Designing a nanobody against Mini-ribonuclease 3

The target is Mini-ribonuclease 3, an RNA-cleaving enzyme from Eubacteriales.

Target sequence: MELFKNINADYKTLNSLALAFIGDTIFDLLTRGMIVAEGNAPVNKMHKKAKSIVNATSQSKMYSAIEDMLSEEELAVLKRGRNAKSHTSAKNQSIVDYRRATGVEALFGYLYLKGEYERIEELFNIGLNEIGEKNEEKTR

Starting nanobody: QVQLVESGGGLVQAEGSLRLSCLVSGDIFRISAMGWYRQAPGKQREFVARISSIGNTKYADSVRGRFTISKDNSKKTLYLQMGSLQPEDTAVYYCRLISFSSYWGQGTQVTVSS

This is the structural model for those sequences.
Amino acid sequence: MELFKNINADYKTLNSLALAFIGDTIFDLLTRGMIVAEGNAPVNKMHKKAKSIVNATSQSKMYSAIEDMLSEEELAVLKRGRNAKSHTSAKNQSIVDYRRATGVEALFGYLYLKGEYERIEELFNIGLNEIGEKNEEKTR
Amino acid sequence: QVQLVESGGGLVQAEGSLRLSCLVSGDIFRISAMGWYRQAPGKQREFVARISSIGNTKYADSVRGRFTISKDNSKKTLYLQMGSLQPEDTAVYYCRLISFSSYWGQGTQVTVSS
């Protein structure tokens, strides 16, 4: 995943909201890549599945799923993103979920700009696996 | 193709120990999180332990302090060291490699007699 290798951004000095800005795109790319890798399906079903994953509630669950699997450096990035001041959360959404989702996106943006592509994929898979297991338990 | 082969299960008395192994074929082993799951008769499969590529671990509350998960990248082998075993630990234990397509082993039986 060496997109934009000529981007000269200093991941150490970008603020958390800037990291989340690019991390949102990285998370969405991984989500859509996974959906396409499952094979052909009606496009409306693919969009619906992407929406079920790329949202504050799911990303807040992702936060919980990966929190204990992070290095000290990664955990610091996650928590700074969660604590970042933002007043853009939509009404009727949990502010806790929105902030935790921002933390996940900031972490993904940080790791992407750092070049840790395999680590991003690993964390994404851990998070989706844990969310998927909980959903399977409900349907069994 | 990624294949996972568990071994090391068996019959053991309560308070005993076992070490499970899971040999993984394929280059994806090094970069993937891995875990152990178990299924007792008549119950749902449950999480036991997980380890990330950088060595962070997570345990189910029921096994914390008694079980230790580890990886050996050079041998492409995942381990579960099980100590202070109790009859409630009796189950089929499954190795899992966590990826987009998640891979499972066929399982190894652990039976703990009282």
């Amino acid at each position: 995943m060496e997109l934009f290798k000529n981007i000269n951004a200093d991941y150490k000095t970008l603020n958390s909201l800037a990291l989340a800005f690019i991390g949102d795109t990285i998370f969405d790319l991984l989500t859509r890549g996974m959906i396409v890798a499952e094979g052909n399906a009606p496009v409306n079903k693919m969009h619906k599945k992407a929406k079920s994953i790329v949202n504050a509630t799911s990303q807040s669950k992702m936060y919980s799923a990966i929190e204990d699997m992070l290095s000290e450096e990664e955990l610091a990035v996650l928590k700074r993103g969660r604590n970042a001041k933002s007043h853009t959360s939509a009404k009727n959404q949990s502010i806790v979920d929105y902030r935790r989702a921002t933390g996940v996106e900031a972490l993904f943006g940080y790791l992407y700009l750092k070049g840790e592509y395999e680590r991003i994929e690993e964390l994404f898979n851990i998070g989706l696996n844990e969310i998927g297991e909980k959903n399977e338990e409900k349907t069994r | 193709q990624v294949q996972l082969v568990e071994s090391g299960g068996g019959l053991v008395q309560a308070e005993g120990s076992l070490r499970l192994s899971c040999l993984v074929s394929g280059d994806i082993f090094r970069i993937s999180a891995m875990g152990w799951y178990r299924q007792a008769p008549g119950k749902q499969r449950e999480f036991v332990a997980r380890i990330s590529s950088i060595g962070n671990t997570k345990y189910a509350d029921s096994v914390r302090g008694r079980f230790t998960i580890s990886k050996d990248n050079s041998k492409k082998t995942l381990y579960l060291q099980m100590g202070s075993l109790q009859p409630e630990d009796t189950a089929v234990y499954y190795c899992r490699l966590i990826s987009f397509s998640s891979y499972w082993g066929q399982g190894t039986q652990v039976t703990v007699s009282s």

The site is a mostly helical, acidic surface. It includes the target's Asp68, Glu118, Glu122 and Glu130, along with Asn125, Asn129 and the nonpolar Met34, Met69 and Ile126. All structures here are computed models, and all binding outcomes are predictions drawn from them, not measurements.

Numbering runs sequentially along each chain, without an antibody scheme. Each round edits the template, the best nanobody so far, in its framework or its binding loops, CDR1 to CDR3.

Round 1. In CDR3, Arg96 hydrogen-bonds to target Asn129 and forms a salt bridge with target Glu133. What does Arg96→Gln do?

Result: Predicted binding is much stronger, and this design becomes the template. Gln96 keeps the hydrogen bond but gives up the salt bridge, and the binder's Arg50 stops packing against target Ile126. These losses do not explain the gain, though a shorter, neutral polar side chain may be easier to accommodate here.

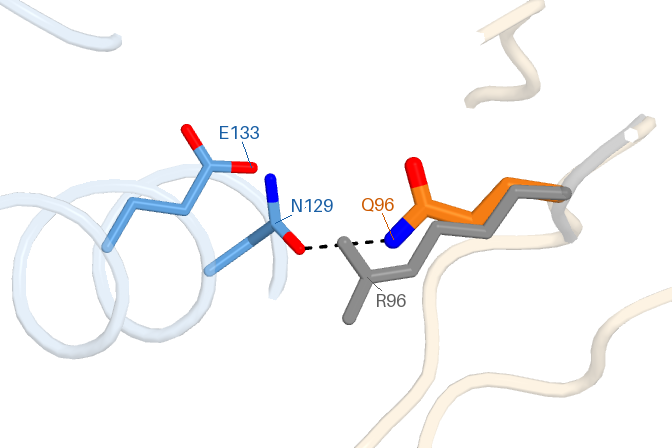
Arg96→Gln beside target Asn129 and Glu133, with the old side chain gray, the new one orange and target residues blue. Each close-up shows one of several predicted models, with close polar atoms joined by dashes; only those that persist from model to model count as bonds in the text.

Round 2. Asn56 in CDR2 rests on target Met69 and hydrogen-bonds to the Leu70 backbone. In CDR3, Phe100 lies against target Met34, Phe124 and Asn125, with a backbone hydrogen bond to Asn125, while Ser102 grazes target Asn129. How does Asn56→Gly + Phe100→Leu + Ser102→Gly fare?

Result: It comes out behind in the prediction and is dropped. Gly56 only brushes target Asp68 and Met69, Leu100 loses Phe124 and the backbone bond, and Gly102 has no lasting contact. The thinner interface may be responsible, but no single edit can be blamed.

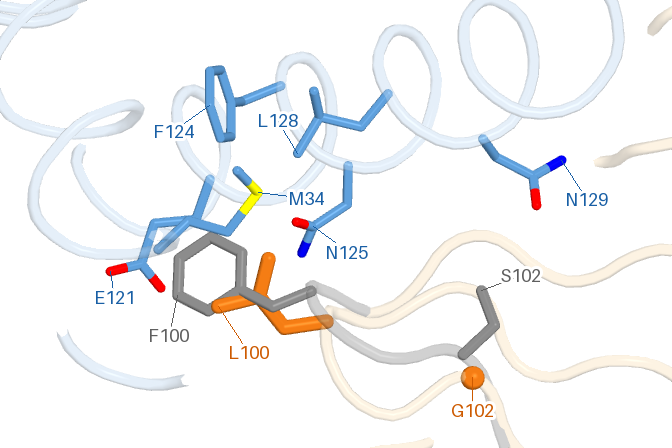
Phe100→Leu and Ser102→Gly near target Met34, Phe124, Asn125 and Asn129.

Round 3. In CDR1, Arg30 and Ser32 lightly touch target Glu118 and Glu122, respectively. Ser53 in CDR2 hydrogen-bonds to Glu122 through both backbone and side chain. What follows from Arg30→Thr + Ser32→Arg + Ser53→Gln?

Result: Predicted binding is much weaker, so the template stays. Thr30 loses contact, Arg32 skims target Glu122 and Asn125, and the binder's Ser52 comes off target Met69. Gln53 keeps the backbone bond, but its side chain merely packs against Glu122. Losing a well-placed hydroxyl is one plausible cause.

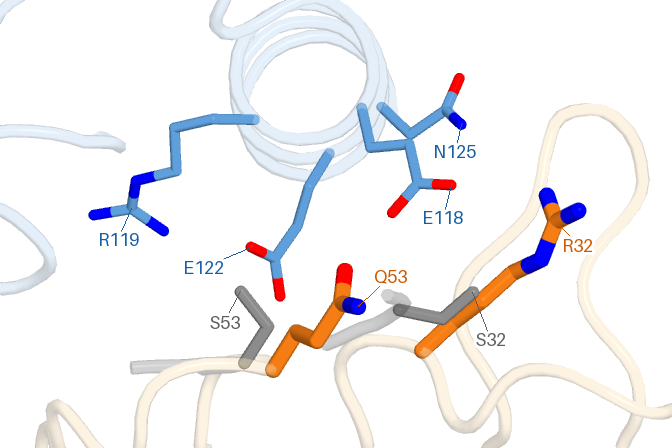
Ser53→Gln and Ser32→Arg near target Glu118, Arg119, Glu122 and Asn125.

Round 4. Arg50 in CDR2 leans on target Met69 and forms a salt bridge with Glu130. Ser53 bonds to target Glu122, and Ser102 grazes target Asn129. What happens with Arg50→Tyr + Ser53→Gly + Ser102→Tyr?

Result: The design falls far behind in the prediction and is discarded. No reliable pose emerges, so its contacts are unknown. Removing both a positive charge and a hydroxyl that face glutamates may be the cause.

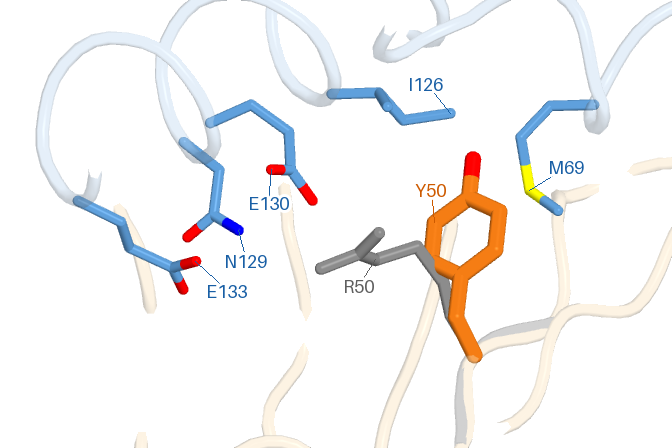
Arg50→Tyr laid onto the template's pose, near target Met69, Ile126 and Glu130.

Round 5. In CDR1, Ile31 packs against target Glu118, while the binder's own Met34 makes no steady contact with the target. How does Ile31→Thr + Met34→Leu compare?

Result: Predicted binding is stronger, and both edits enter the template. Thr31 still sits against Glu118, and Leu34 stays clear of the target, so the contacts show no obvious cause. Threonine may suit a charged neighbor better, or leucine may settle the nanobody's own structure.

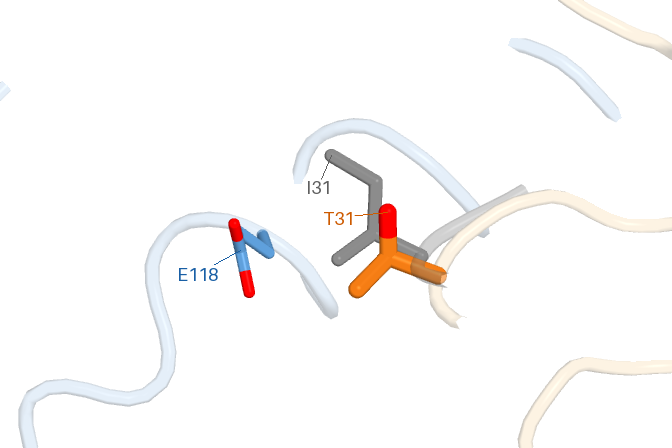
Ile31→Thr beside target Glu118.

Round 6. Ser32 lightly touches target Glu122. In CDR2, Ile54 packs against target Ser71 and Arg119, and Asn56 contacts target Met69 and the Leu70 backbone. What comes of Ser32→Arg + Ile54→Val + Asn56→Gly?

Result: This design comes out ahead in the prediction and becomes the template. Val54 adds target Leu70 to its partners, Gly56 brushes target Asp68 and Met69, and Arg32 skims target Glu118 and Glu122. The binder's Ser52 now hydrogen-bonds to the Met69 backbone, and its Thr57 pairs backbone to backbone with Asp68.

Smaller side chains may let CDR2 settle closer, although the credit belongs to the set. Arg32 and Gly56 each appeared in a losing design earlier, so a losing combination does not condemn every edit in it.

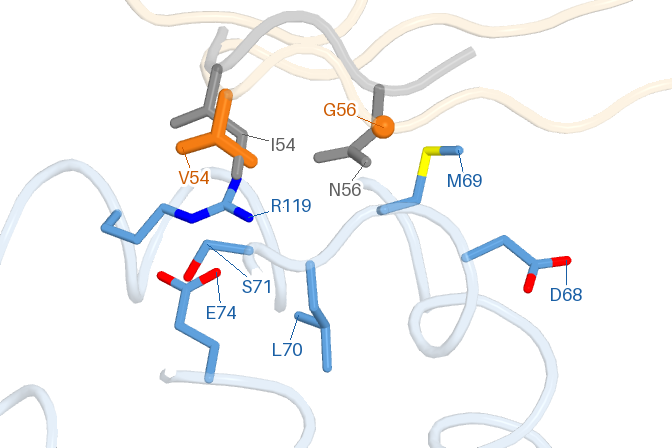
Ile54→Val and Asn56→Gly near target Asp68, Met69, Leu70, Ser71 and Arg119.

Round 7. Lys58 in CDR2 forms a salt bridge with target Glu130, and Ile98 in CDR3 packs against target Asn125 and Asn129. What is the effect of Lys58→Glu + Ile98→Phe?

Result: Predicted binding is much weaker, with no dependable pose, and neither edit is kept. Glu58 would face a like charge, and the Phe98 ring could crowd the target helix. Either or both may be at fault.

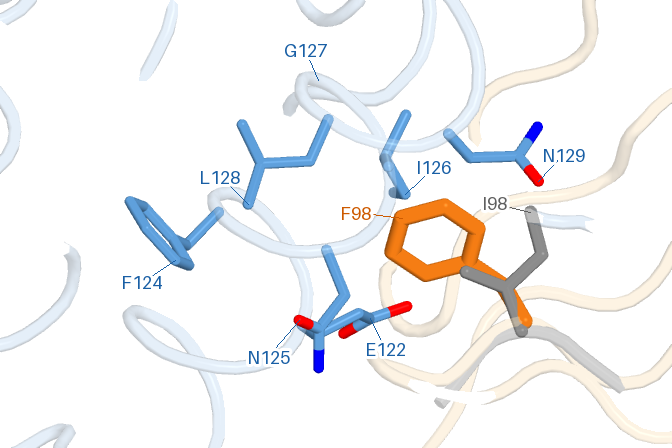
Ile98→Phe laid onto the template's pose, near target Asn125, Ile126 and Asn129.

Round 8. In the current template, Phe100 packs only against target Met34. What does Phe100→His do?

Result: The prediction is about level, and the template stands. His100 also rests on Met34, suggesting that a more polar ring can do the same job.

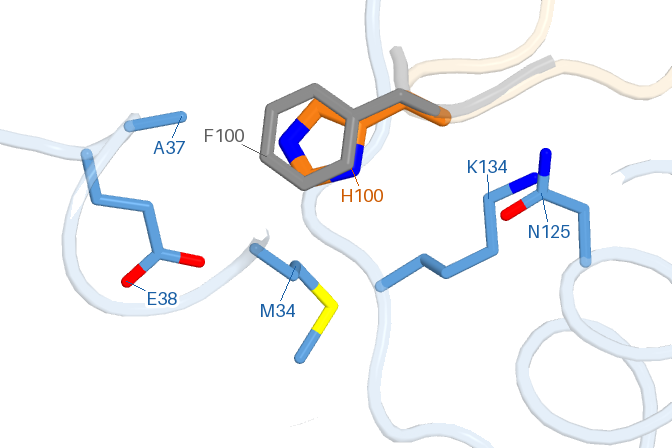
Phe100→His near target Met34 and Asn125.

Round 9. Arg32 makes glancing contact with target Glu118 and Glu122. How does Arg32→Lys fare?

Result: Predicted binding is essentially unchanged, so arginine stays. Lys32 brushes target Glu121 and Glu122. With such loose contact, the shape of the positive group seems to matter little.

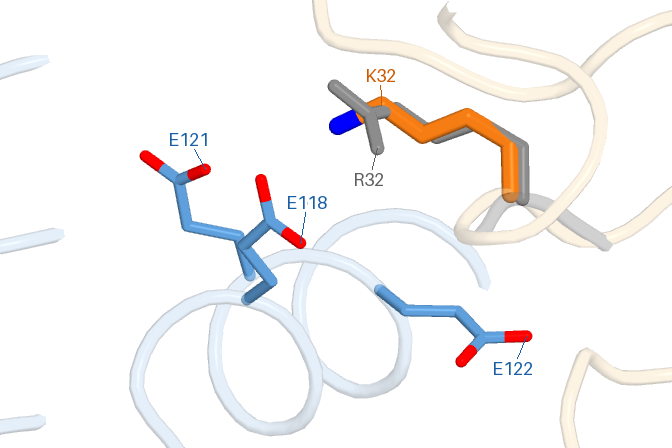
Arg32→Lys near target Glu118, Glu121 and Glu122.

Round 10. In CDR3, Gln96 hydrogen-bonds to target Asn129, while Ser99 and Ser102 graze target Asn125 and Asn129, respectively. What happens with Gln96→Phe + Ser99→Gln + Ser102→Arg?

Result: It lands far behind in the prediction and is set aside. Phe96 has no steady partner, yet Gln99 gains a backbone hydrogen bond to Asn125 and Arg102 packs against Asn129. The binder's Arg32 also forms a salt bridge with target Glu121, and its Arg50 bonds to the target's Ala65 backbone. The lost polar contact at 96 may outweigh these additions, though that edit is not tested alone.

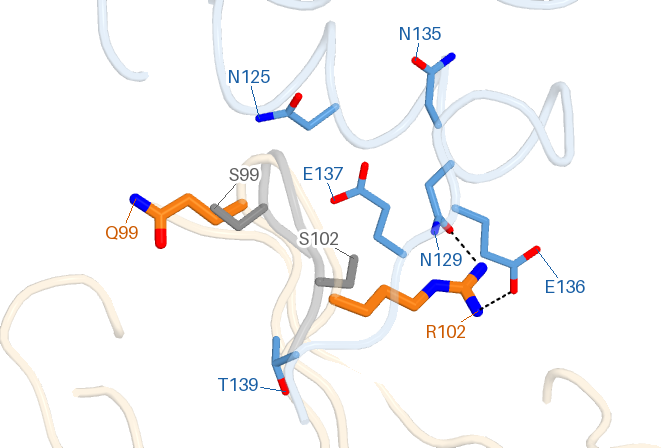
Ser102→Arg and Ser99→Gln near target Asn125, Asn129 and Glu136.

Round 11. Arg32 skims target Glu118 and Glu122, Arg50 engages target Met69 and Glu130, and Ser53 bonds to target Glu122. What follows from Arg32→Ile + Arg50→Ala + Ser53→Thr?

Result: Predicted binding weakens sharply, and the template is retained. Ile32 just reaches Glu122. Thr53 preserves serine's hydrogen bonds and packs against Glu122, as the binder's Ala33 now does too. Ala50 loses the salt bridge and scarcely meets Met69, making it the likeliest culprit, though not a proven one.

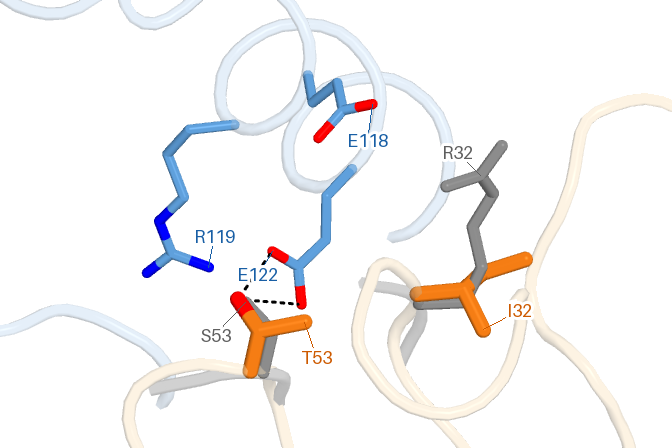
Ser53→Thr and Arg32→Ile near target Glu118, Arg119 and Glu122.

Round 12. Arg32 lies loosely by target Glu118 and Glu122, and Thr57 pairs its backbone with that of target Asp68. How does Arg32→Val + Thr57→Arg compare?

Result: The prediction hardly moves, and neither edit is adopted. Val32 grazes Glu122, and Arg57 keeps the backbone pairing, which needs no particular side chain. Unless the edits offset each other, both positions appear tolerant.

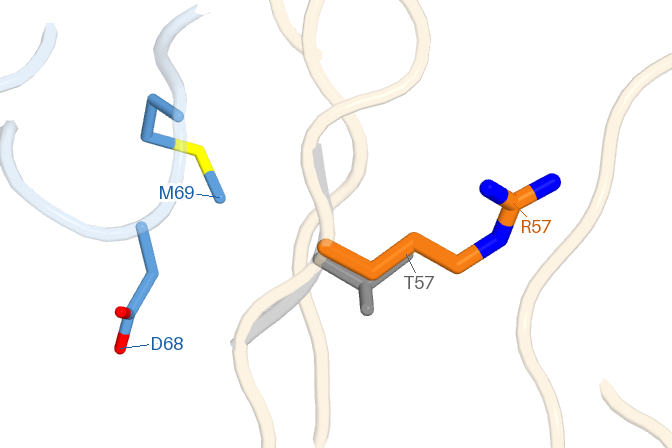
Thr57→Arg beside target Asp68 and Met69.

Round 13. The Phe100 ring rests on target Met34. What is the effect of Phe100→Val?

Result: Predicted binding stays about the same, and so does the template. Val100 loses Met34 and only brushes target Asn125, which suggests that this packing contributes little.

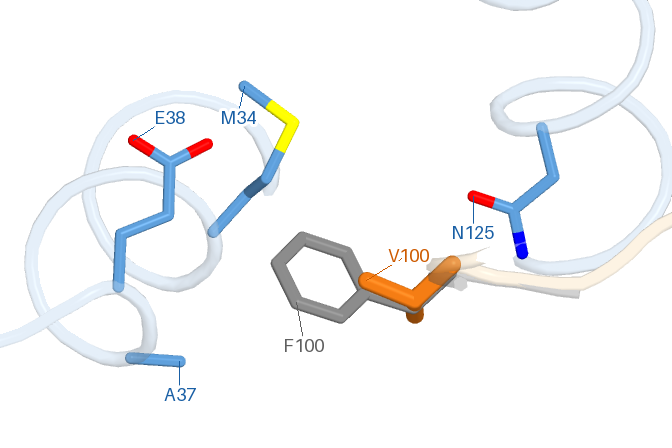
Phe100→Val near target Met34 and Asn125.

Round 14. Ser53 holds target Glu122 with its backbone and its hydroxyl. What does Ser53→Glu do?

Result: The design comes out far behind in the prediction, without a trustworthy pose, and is rejected. This time the cost belongs to position 53 alone. Glutamate replaces a small hydrogen-bond donor with a longer, negative side chain that probably repels Glu122.

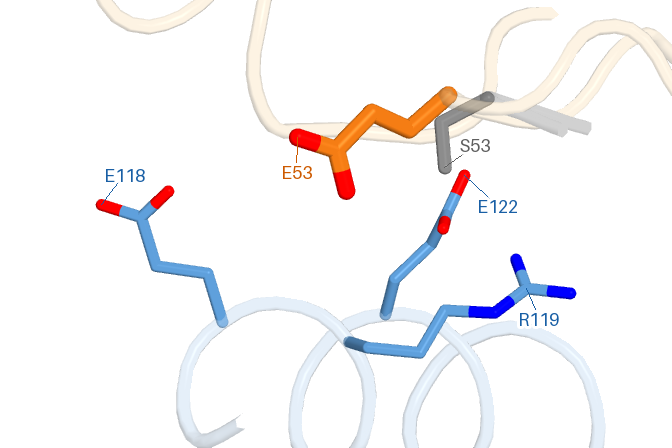
Ser53→Glu near target Glu118, Arg119 and Glu122.

Round 15. Phe100 sits against target Met34. How does Phe100→Leu fare on its own?

Result: It roughly ties in the prediction, so phenylalanine remains. Leu100 keeps the Met34 contact. This hints that the loss in round 2 involved the other edits, although the template has changed since then.

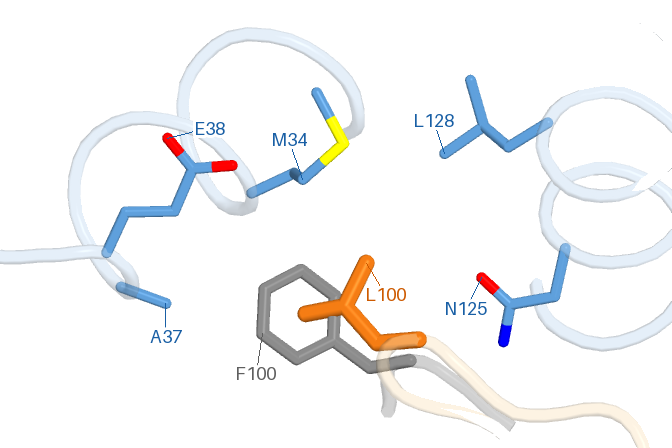
Phe100→Leu near target Met34, Asn125 and Leu128.

The best design is the template from round 6, carrying Ile31→Thr + Ser32→Arg + Met34→Leu + Ile54→Val + Asn56→Gly + Arg96→Gln. Its predicted binding is much stronger than that of the starting nanobody, and its interface is modeled with confidence.

Final nanobody: QVQLVESGGGLVQAEGSLRLSCLVSGDIFRTRALGWYRQAPGKQREFVARISSVGGTKYADSVRGRFTISKDNSKKTLYLQMGSLQPEDTAVYYCQLISFSSYWGQGTQVTVSS

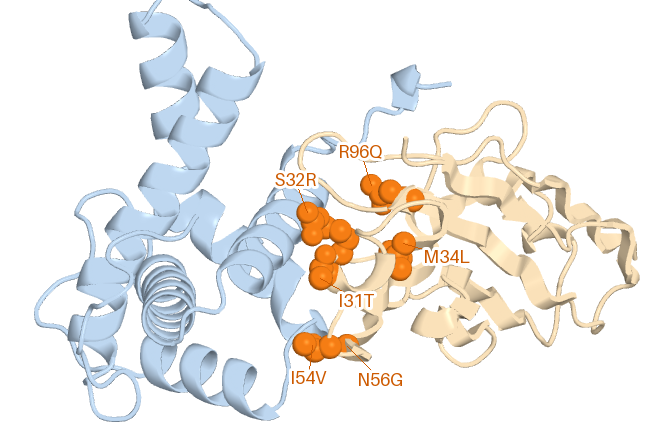
The whole final complex, with the target pale blue, the binder pale orange and side chains that differ from the start as orange spheres.

Against this target, the predictions favor a small hydrogen-bond donor at binder position 53, facing target Glu122, which the binder's Ala33 backbone also holds. They favor positive side chains at 50 and 58 beside target Glu130, though this rests on combined edits. At 96, neutral glutamine is preferred to arginine. It shares target Asn129 with the framework's Tyr37, while Ile98 packs alongside.

The favored CDR2 is compact, with Val54 and Gly56, and with Ser52 and Thr57 bonding to the target backbone at Met69 and Asp68. Thr31 against target Glu118 is favored as part of a pair with the binder's Leu34. Position 100 accepts varied side chains, and 32 and 57 appear flexible too.

The clearest thing to avoid is glutamate at 53. Designs that remove Arg50, reverse the charge at 58, or put phenylalanine at 96 or 98 also fare badly in the predictions, though always alongside other edits.